The target, a cupin type-2 domain-containing protein from Rhodospirillales: MVRRHVISQTEHAVVTGWHVLPGQGLEPHRHPEGQDTWVVLAGEADYLMGGGKSRKIKTGDIAIATTGQVHGARNTGTSPFIFVSTVTPADAGVEPGEN

The starting binder, a nanobody: QVQLQESGGGLVQAGGSLRLSCAASGGSVRRLSMAWFRQAPGKAREFAAGITGGGGRTDYEDSVKGRFTISRDNAKNTMYLQMNSLKPEDTAVYYCAATDPDTGGGLLLSFQYDYWGKGTQVTVSS

The two are predicted to dock like this:
Amino acid sequence: MVRRHVISQTEHAVVTGWHVLPGQGLEPHRHPEGQDTWVVLAGEADYLMGGGKSRKIKTGDIAIATTGQVHGARNTGTSPFIFVSTVTPADAGVEPGEN
Amino acid sequence: QVQLQESGGGLVQAGGSLRLSCAASGGSVRRLSMAWFRQAPGKAREFAAGITGGGGRTDYEDSVKGRFTISRDNAKNTMYLQMNSLKPEDTAVYYCAATDPDTGGGLLLSFQYDYWGKGTQVTVSS
């Protein structure tokens, strides 16, 4: 099970730290009223983009899902994948996405 | 800190029924949103059924609608999943999950849940 820790929440943004162990992931999802910026702090994972599309992301990468864009993660590696997510605005909403 | 323990799994023939229980300790689940997720061999963990804090809304994955019923008994600090008309494709480890309500997004995404049980195996034979 992925772990999350809310670092900050204001009307402008929710900043959350995420820990994804090997074999874990975040389901494809989207923010209908905002965007989600990920900054990768450690490890690597498949960044899921919907429609069966993915790309590798790794430590130091920044990935941005703009409004309505499907995004998620799967850690197929052997070490923890750790990132910070900033969702803007805070009431951006969350909906399941198509994989 | 809420701790969750599933029970009621087992082996059942197709067409049969099982009732899963999720007992909570270390805190009240009264205000928590709760759900059942399942993981079949070789597949990702997927949402099966969810119930909001306060019990006003339920939601179900399409393949289980009409067969599965989620419920809660706040006096017993326990959530249930009644599983009827079981099929071989319902074979999975079933996980109970809970989280404080609700920054939006509903019941469906596993990463929104902070508390998890260890799972109980359900096996449906033909």
């Amino acid at each position: 099970m992925v772990r999350r820790h809310v670092i900050s929440q204001t009307e402008h943004a929710v900043v959350t730290g995420w820990h994804v162990l090997p074999g874990q992931g975040l389901e494809p999802h989207r923010h209908p009223e905002g965007q989600d910026t990920w900054v990768v702090l450690a490890g690597e994972a498949d960044y899921l983009m919907g429609g069966g599309k993915s790309r590798k992301i790794k430590t130091g990468d920044i990935a941005i899902a703009t409004t309505g864009q499907v995004h998620g993660a799967r850690n197929t590696g052997t070490s923890p994948f750790i990132f910070v997510s900033t969702v803007t605005p805070a009431d951006a909403g969350v909906e399941p996405g198509e994989n | 800190q809420v701790q969750l323990q599933e029970s009621g799994g087992g082996l059942v023939q197709a067409g049969g029924s099982l009732r899963l229980s999720c007992a909570a300790s270390g805190g009240s689940v009264r205000r928590l949103s709760m759900a059942w997720f399942r993981q079949a061999p070789g597949k990702a963990r997927e949402f099966a059924a969810g119930i909001t804090g306060g019990g006003g809304r339920t939601d179900y994955e399409d393949s289980v609608k009409g067969r599965f019923t989620i419920s809660r008994d706040n006096a017993k600090n326990t959530m249930y999943l009644q599983m009827n008309s079981l099929k071989p494709e319902d074979t999975a480890v079933y996980y109970c999950a809970a989280t404080d309500p609700d920054t939006g997004g509903g019941l469906l995404l596993s990463f929104q849940y902070d508390y998890w049980g260890k799972g109980t195996q359900v096996t449906v034979s033909s």

The site combined target strand residues, including Arg4, Trp18 and Leu26, with loop residues such as Met1, Glu27, His29 and Pro96. The nanobody reached it mainly through CDR3, while its framework residues Arg45 and Trp116 rested against target Met1. Numbering runs sequentially along each chain and follows no antibody scheme. All structures and outcomes here were computed, and none was checked at the bench. Each round modified the parent sequence, meaning the best design up to that point.

Round 1 made the replacement Q112M in CDR3, where Gln112 had a backbone hydrogen bond to target Arg4. Predicted binding went up, and the variant became the parent sequence. Met112 kept the same bond, so the contacts did not explain the gain.

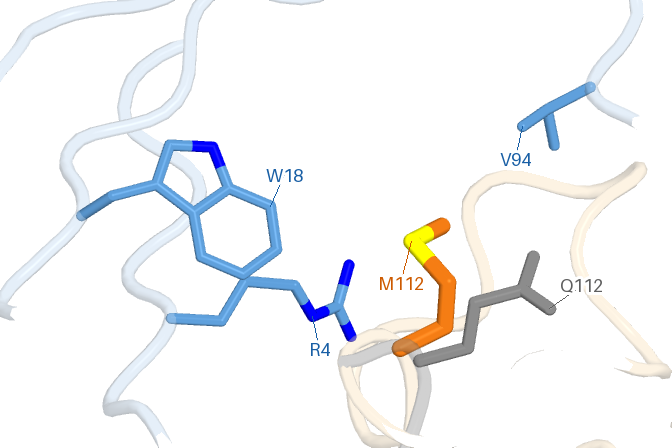
Q112M beside target Arg4, Trp18 and Val94, with the old side chain in gray, the new one in orange and target residues in blue. Only one of the repeated predictions is pictured each time, with dashes for its possible hydrogen bonds; the text counts only contacts that most of the models share.

Round 2 tried L109M, at a leucine lying against target Glu27, His29, Val94 and Pro96. The variant greatly reduced modelled binding and was dropped. Met109 reached only Glu27 and Pro96, and neighbouring binder Ser110 lost its hydrogen bonds to Glu27. The branched leucine probably braced this stretch of loop better than a flexible methionine could.

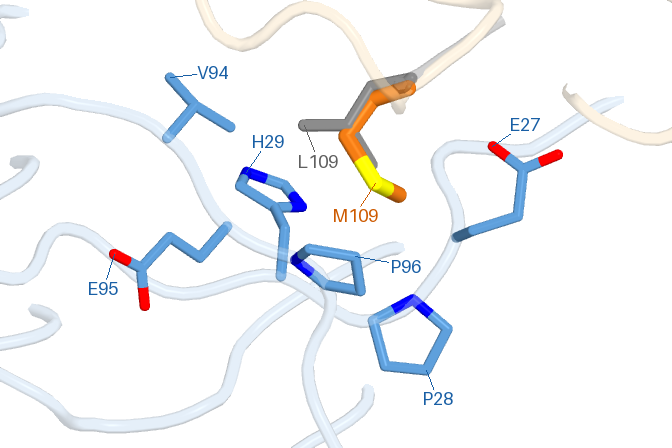
L109M with target Glu27, His29, Val94 and Pro96.

In round 3, L108F changed a CDR3 leucine that rested on target Pro96. The predicted interaction was undermined, so leucine stayed. Phe108 spread across target Val94, Glu95 and Pro96, and binder Met112 gained contact with target Arg4 and Trp18, but binder Leu109 came away from Glu27 and Pro96. The ring may have won its surface at its neighbour's expense.

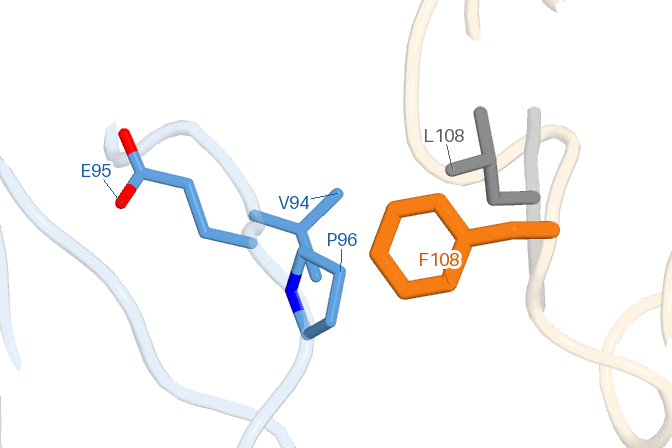
L108F with target Val94, Glu95 and Pro96.

Round 4 introduced G105L at a CDR3 glycine that only grazed target Val94. Computed binding fell sharply, and glycine was retained. Leu105 met target Glu95, but binder Leu109 lost contact with target Glu27, and binder Met112 lost its backbone bond to target Arg4. A side chain here seemed to distort the loop.

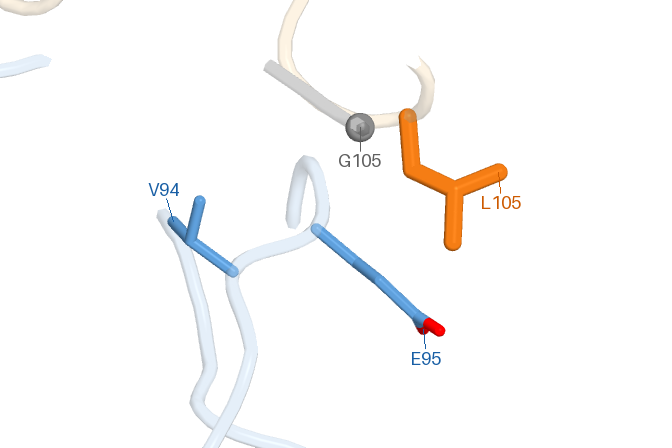
G105L with target Val94 and Glu95, the old binder superimposed on the new pose.

Round 5 tested F111Q, at a CDR3 ring nestled among target Trp18, Leu26, Glu27 and His29. Relative to the parent sequence, the variant cut predicted binding severely and was discarded. The complex could not be placed reliably. Presumably a polar amide was a poor substitute for a ring against these aromatic and aliphatic side chains.

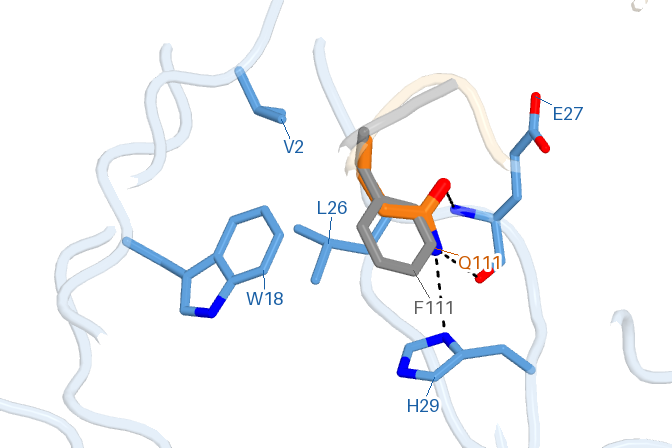
F111Q with target Trp18, Leu26, Glu27 and His29.

Round 6 combined F111T+D114E, changing that same ring and the CDR3 aspartate that formed a salt bridge with target Arg4. The modelled interaction was badly weakened, and neither replacement was kept. No dependable pose emerged. Given round 5, loss of the ring was the likelier cause, although the longer acid was never tested alone.

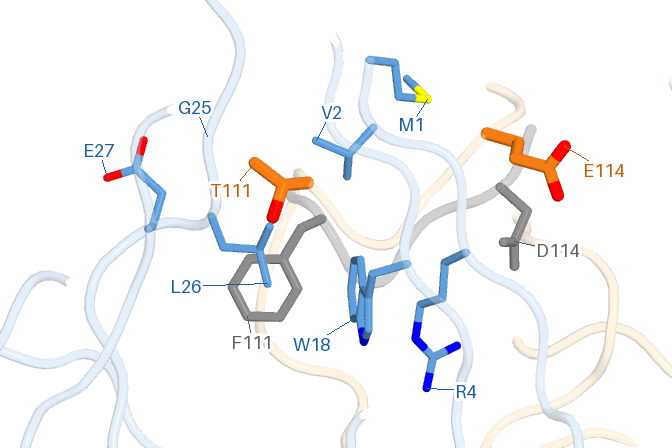
F111T+D114E with target residues including Arg4, Trp18, Leu26 and Glu27.

In round 7, D102Y+G105Y placed tyrosines at CDR3 positions that had brushed target Gln9 and Val94, respectively. Predicted binding went far down, leaving the parent sequence in place. There was no trustworthy arrangement to inspect. The loop may again have needed its glycine, but the two effects could not be separated.

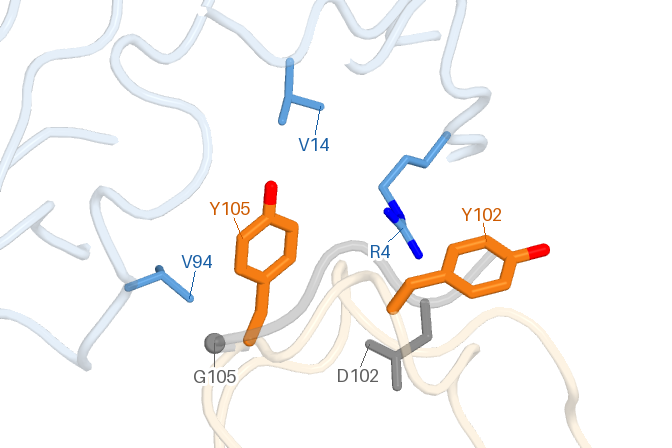
D102Y+G105Y with target Arg4, Val14 and Val94.

Round 8 made M112P, at the methionine with a backbone hydrogen bond to target Arg4. The variant greatly lowered expected binding and was set aside. Its position on the target was uncertain. Proline lacks an amide hydrogen and restricts the main chain, either of which could have disrupted the backbone's approach to Arg4.

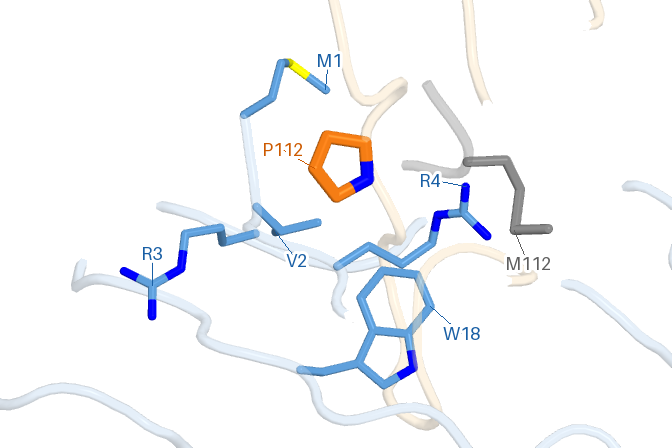
M112P superimposed on the earlier design's pose, with target Met1 through Arg4 and Trp18.

Round 9 tried P101Y, at a CDR3 proline that touched target Val6 and had a backbone hydrogen bond to target Arg4. The predicted interaction was reinforced, and Tyr101 entered the parent sequence. It gave up that bond but lay against both Arg4 and Val6. Binder Gly105 gained a main-chain hydrogen bond with the backbone of target Val94, while binder Leu109 lost contact with target Glu27. The broad ring probably covered the strand better, and removing proline may have let the loop settle.

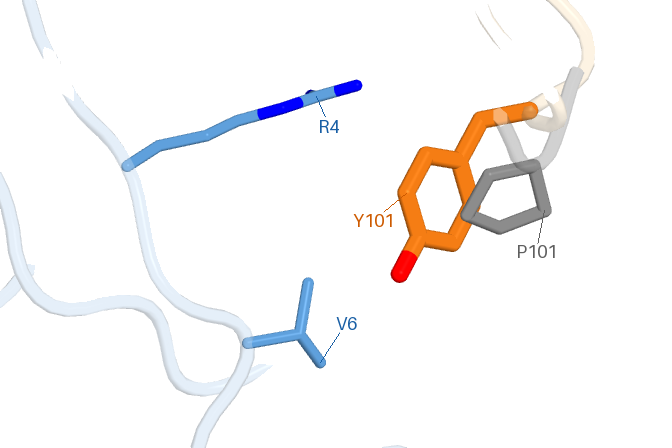
P101Y with target Arg4 and Val6, the old binder superimposed on the new pose.

In round 10, T103I changed a CDR3 threonine at the very edge of contact with target Val94. Modelled binding dropped steeply, so threonine stayed. Ile103 was just as peripheral, and the contacts offered no explanation for so large a loss.

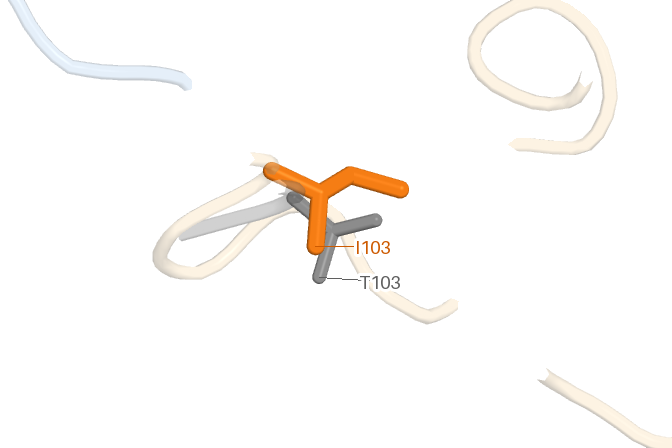
T103I, with no target residue near enough to draw.

Round 11 made F111E, at the ring seated against target Trp18, Leu26, Glu27 and His29. The variant reduced predicted binding drastically and was rejected. It gave no reliable pose. Like glutamine and threonine, glutamate removed the aromatic surface, and its charge may also have been unwelcome beside Glu27.

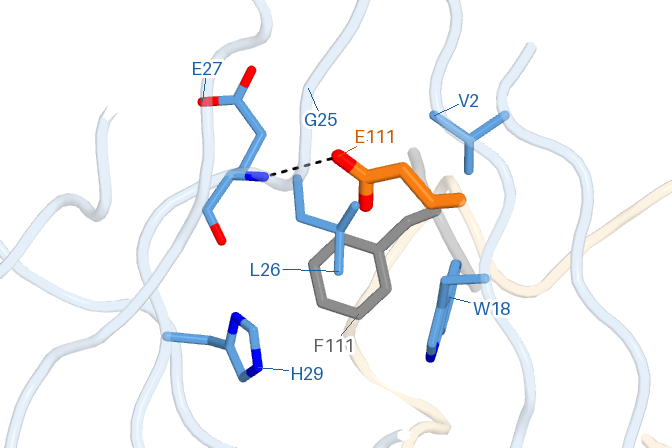
F111E with target Trp18, Leu26, Glu27 and His29.

Round 12 tested L108W, at the leucine contacting target Pro96. The computed interaction was severely undermined, and the parent sequence stood. The binding geometry was left unresolved. Since tryptophan fared worse than phenylalanine had, the position appeared to have limited room for rings.

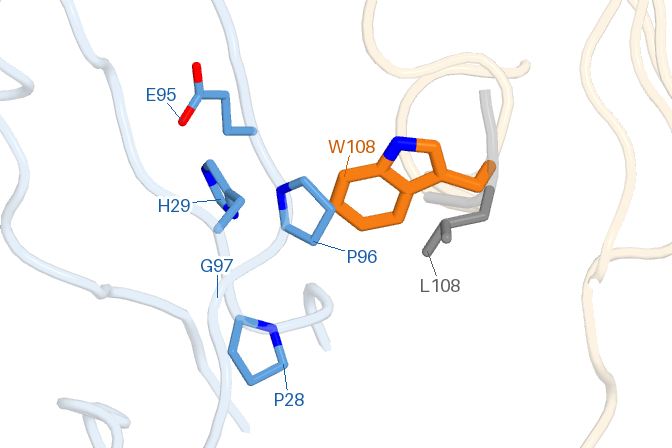
L108W with target Pro28, His29, Glu95 and Pro96.

In round 13, M112E replaced a methionine that by then touched target Val94 besides making its backbone bond to target Arg4. Predicted binding went down, and methionine was retained. Glu112 kept the bond and added a salt bridge to Arg4, but it no longer touched Val94, and binder Gly105 lost its backbone bond to that valine. The new charge pair apparently did not repay those losses.

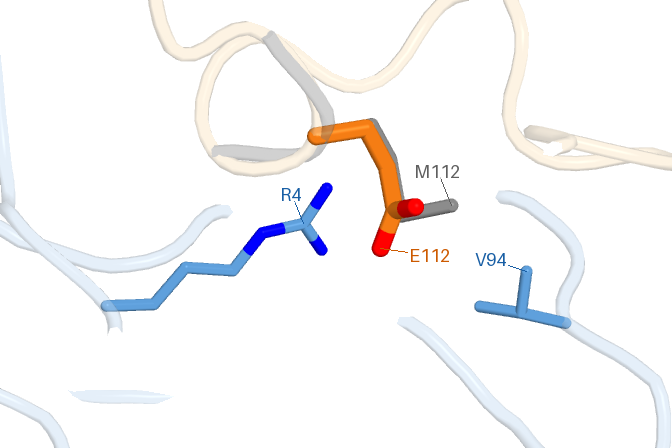
M112E with target Arg4 and Val94.

Round 14 paired S28T+L108Q, changing a CDR1 serine with no persistent target contact and the leucine on target Pro96. The variant improved modelled binding, and both replacements were carried forward. Thr28 remained off the interface and Gln108 still rested on Pro96. A slim, polar side chain might suit that spot better than the rings did, but the contacts were unchanged and neither replacement could be credited alone.

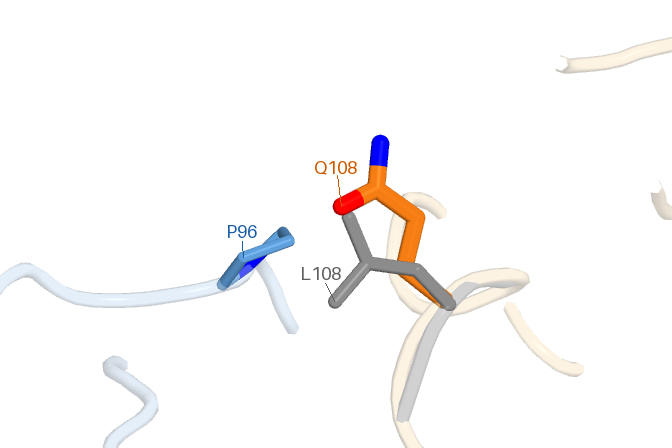
L108Q with target Pro96.

Round 15 made S33N+T52S, in CDR1 and CDR2 respectively, where neither residue consistently touched the target. The predicted interaction was weakened, and the pair was dropped. The new residues made no lasting contact either, suggesting an indirect effect.

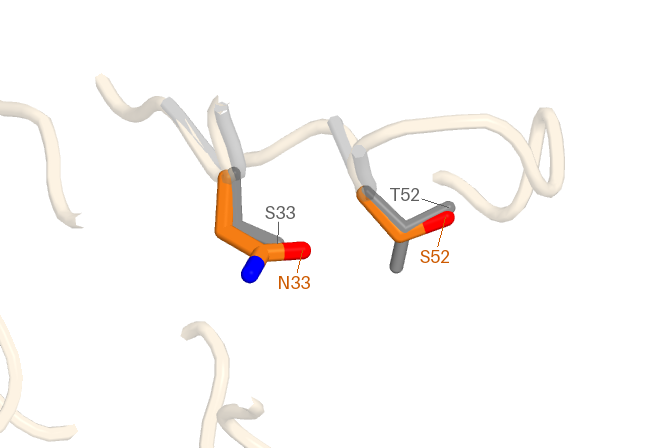
S33N+T52S, with no target residue within drawing range.

Round 16 took S33N alone, at the same noncontacting CDR1 serine. Computed binding declined, so serine stayed. Asn33 did not engage the target. It might have disturbed the nanobody's own loop packing, though the contacts could not show this.

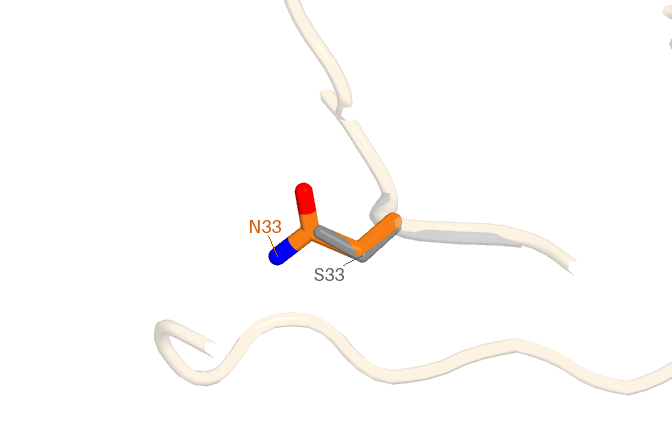
S33N, with no target residue close enough to appear.

Round 17 took T52S alone, at the CDR2 threonine lying off the interface. The variant did essentially nothing to predicted binding, and the parent sequence was kept. Ser52 also stayed clear of the target, which pointed to S33N as the source of the loss in round 15.

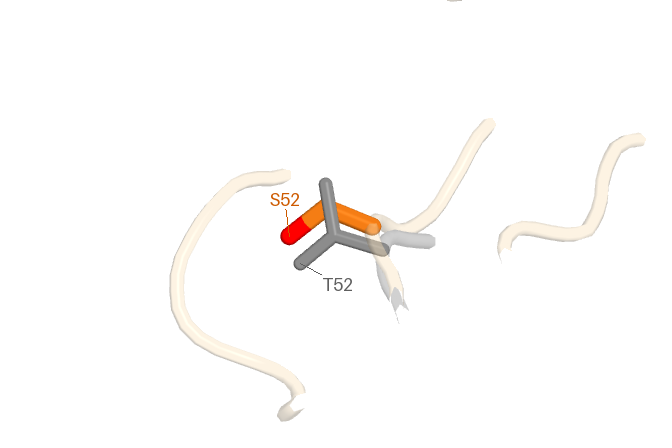
T52S, with no target residue near enough to show.

In round 18, S110I changed a CDR3 serine that hydrogen-bonded to target Glu27 through both backbone and side chain. The modelled interaction was undermined, and serine remained. Ile110 kept the backbone bond and leaned on target Met1 and Glu27. Binder Leu109 regained Glu27, while binder Met112 slipped off target Val94. The added packing probably could not make up for the hydroxyl's bond to the acid.

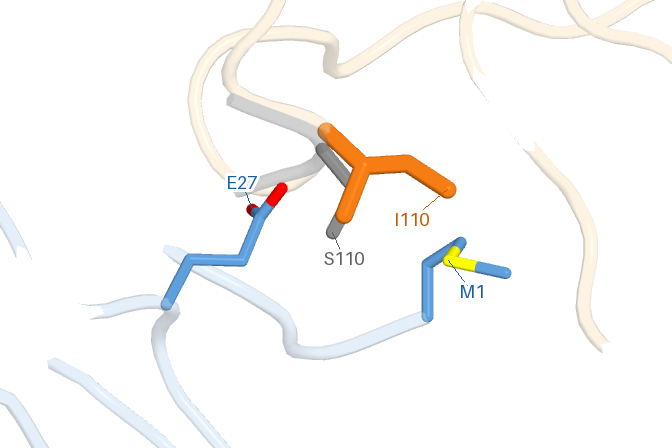
S110I with target Met1 and Glu27.

Round 19 tried T103F, at the threonine that skimmed target Val94. Predicted binding went down, and the replacement was not kept. Phe103 hardly reached Val94, and binder Met112 lost its contact there. Since isoleucine had also done poorly, the loop may prefer a small polar residue here.

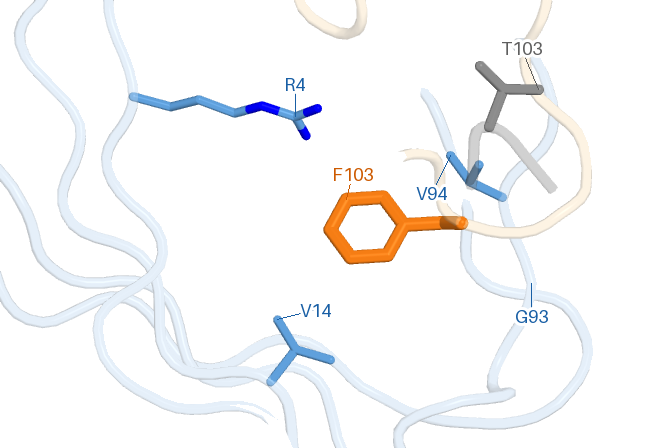
T103F with target Arg4, Val14, Gly93 and Val94, the old binder superimposed on the new pose.

The best design overall carried S28T+P101Y+L108Q+Q112M: QVQLQESGGGLVQAGGSLRLSCAASGGTVRRLSMAWFRQAPGKAREFAAGITGGGGRTDYEDSVKGRFTISRDNAKNTMYLQMNSLKPEDTAVYYCAATDYDTGGGLQLSFMYDYWGKGTQVTVSS

It was predicted to bind far better than the starting nanobody, with a confidently modelled interface. In that model, binder Thr99 also hydrogen-bonded to target Arg4, and binder Gly106 joined Gly105 in pairing with the backbone of target Val94.

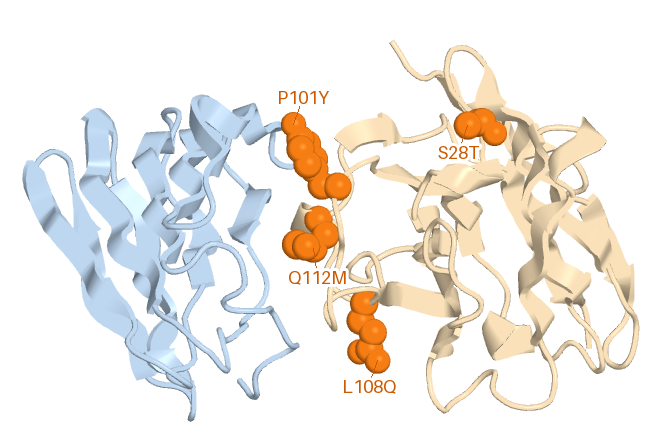
The whole final complex, with the target in pale blue, the binder in pale orange and side chains that differ from the start as orange spheres.

Against this target, the predictions favored an interface carried by CDR3. They called for the aromatic Phe111 against target Trp18, Leu26 and His29, the branched Leu109 against target His29 and Pro96, and the hydroxyl of Ser110 for target Glu27. Around target Arg4, they favored a binder offering a broad ring at 101, the aspartate salt bridge from 114, and methionine at 112, which kept the backbone bond while reaching target Val94. Elsewhere in the binder, they preferred glycine at 105, threonine at 103 and serine at 33, and glutamine at 108 did well in the company of Thr28. The binder changes to avoid were polar or charged residues at 111, proline or an acid at 112, rings at 108, bulk at 105 and hydrophobic side chains at 103 or 110. Extra contacts alone did not ensure better predicted binding, particularly when neighbouring residues lost theirs.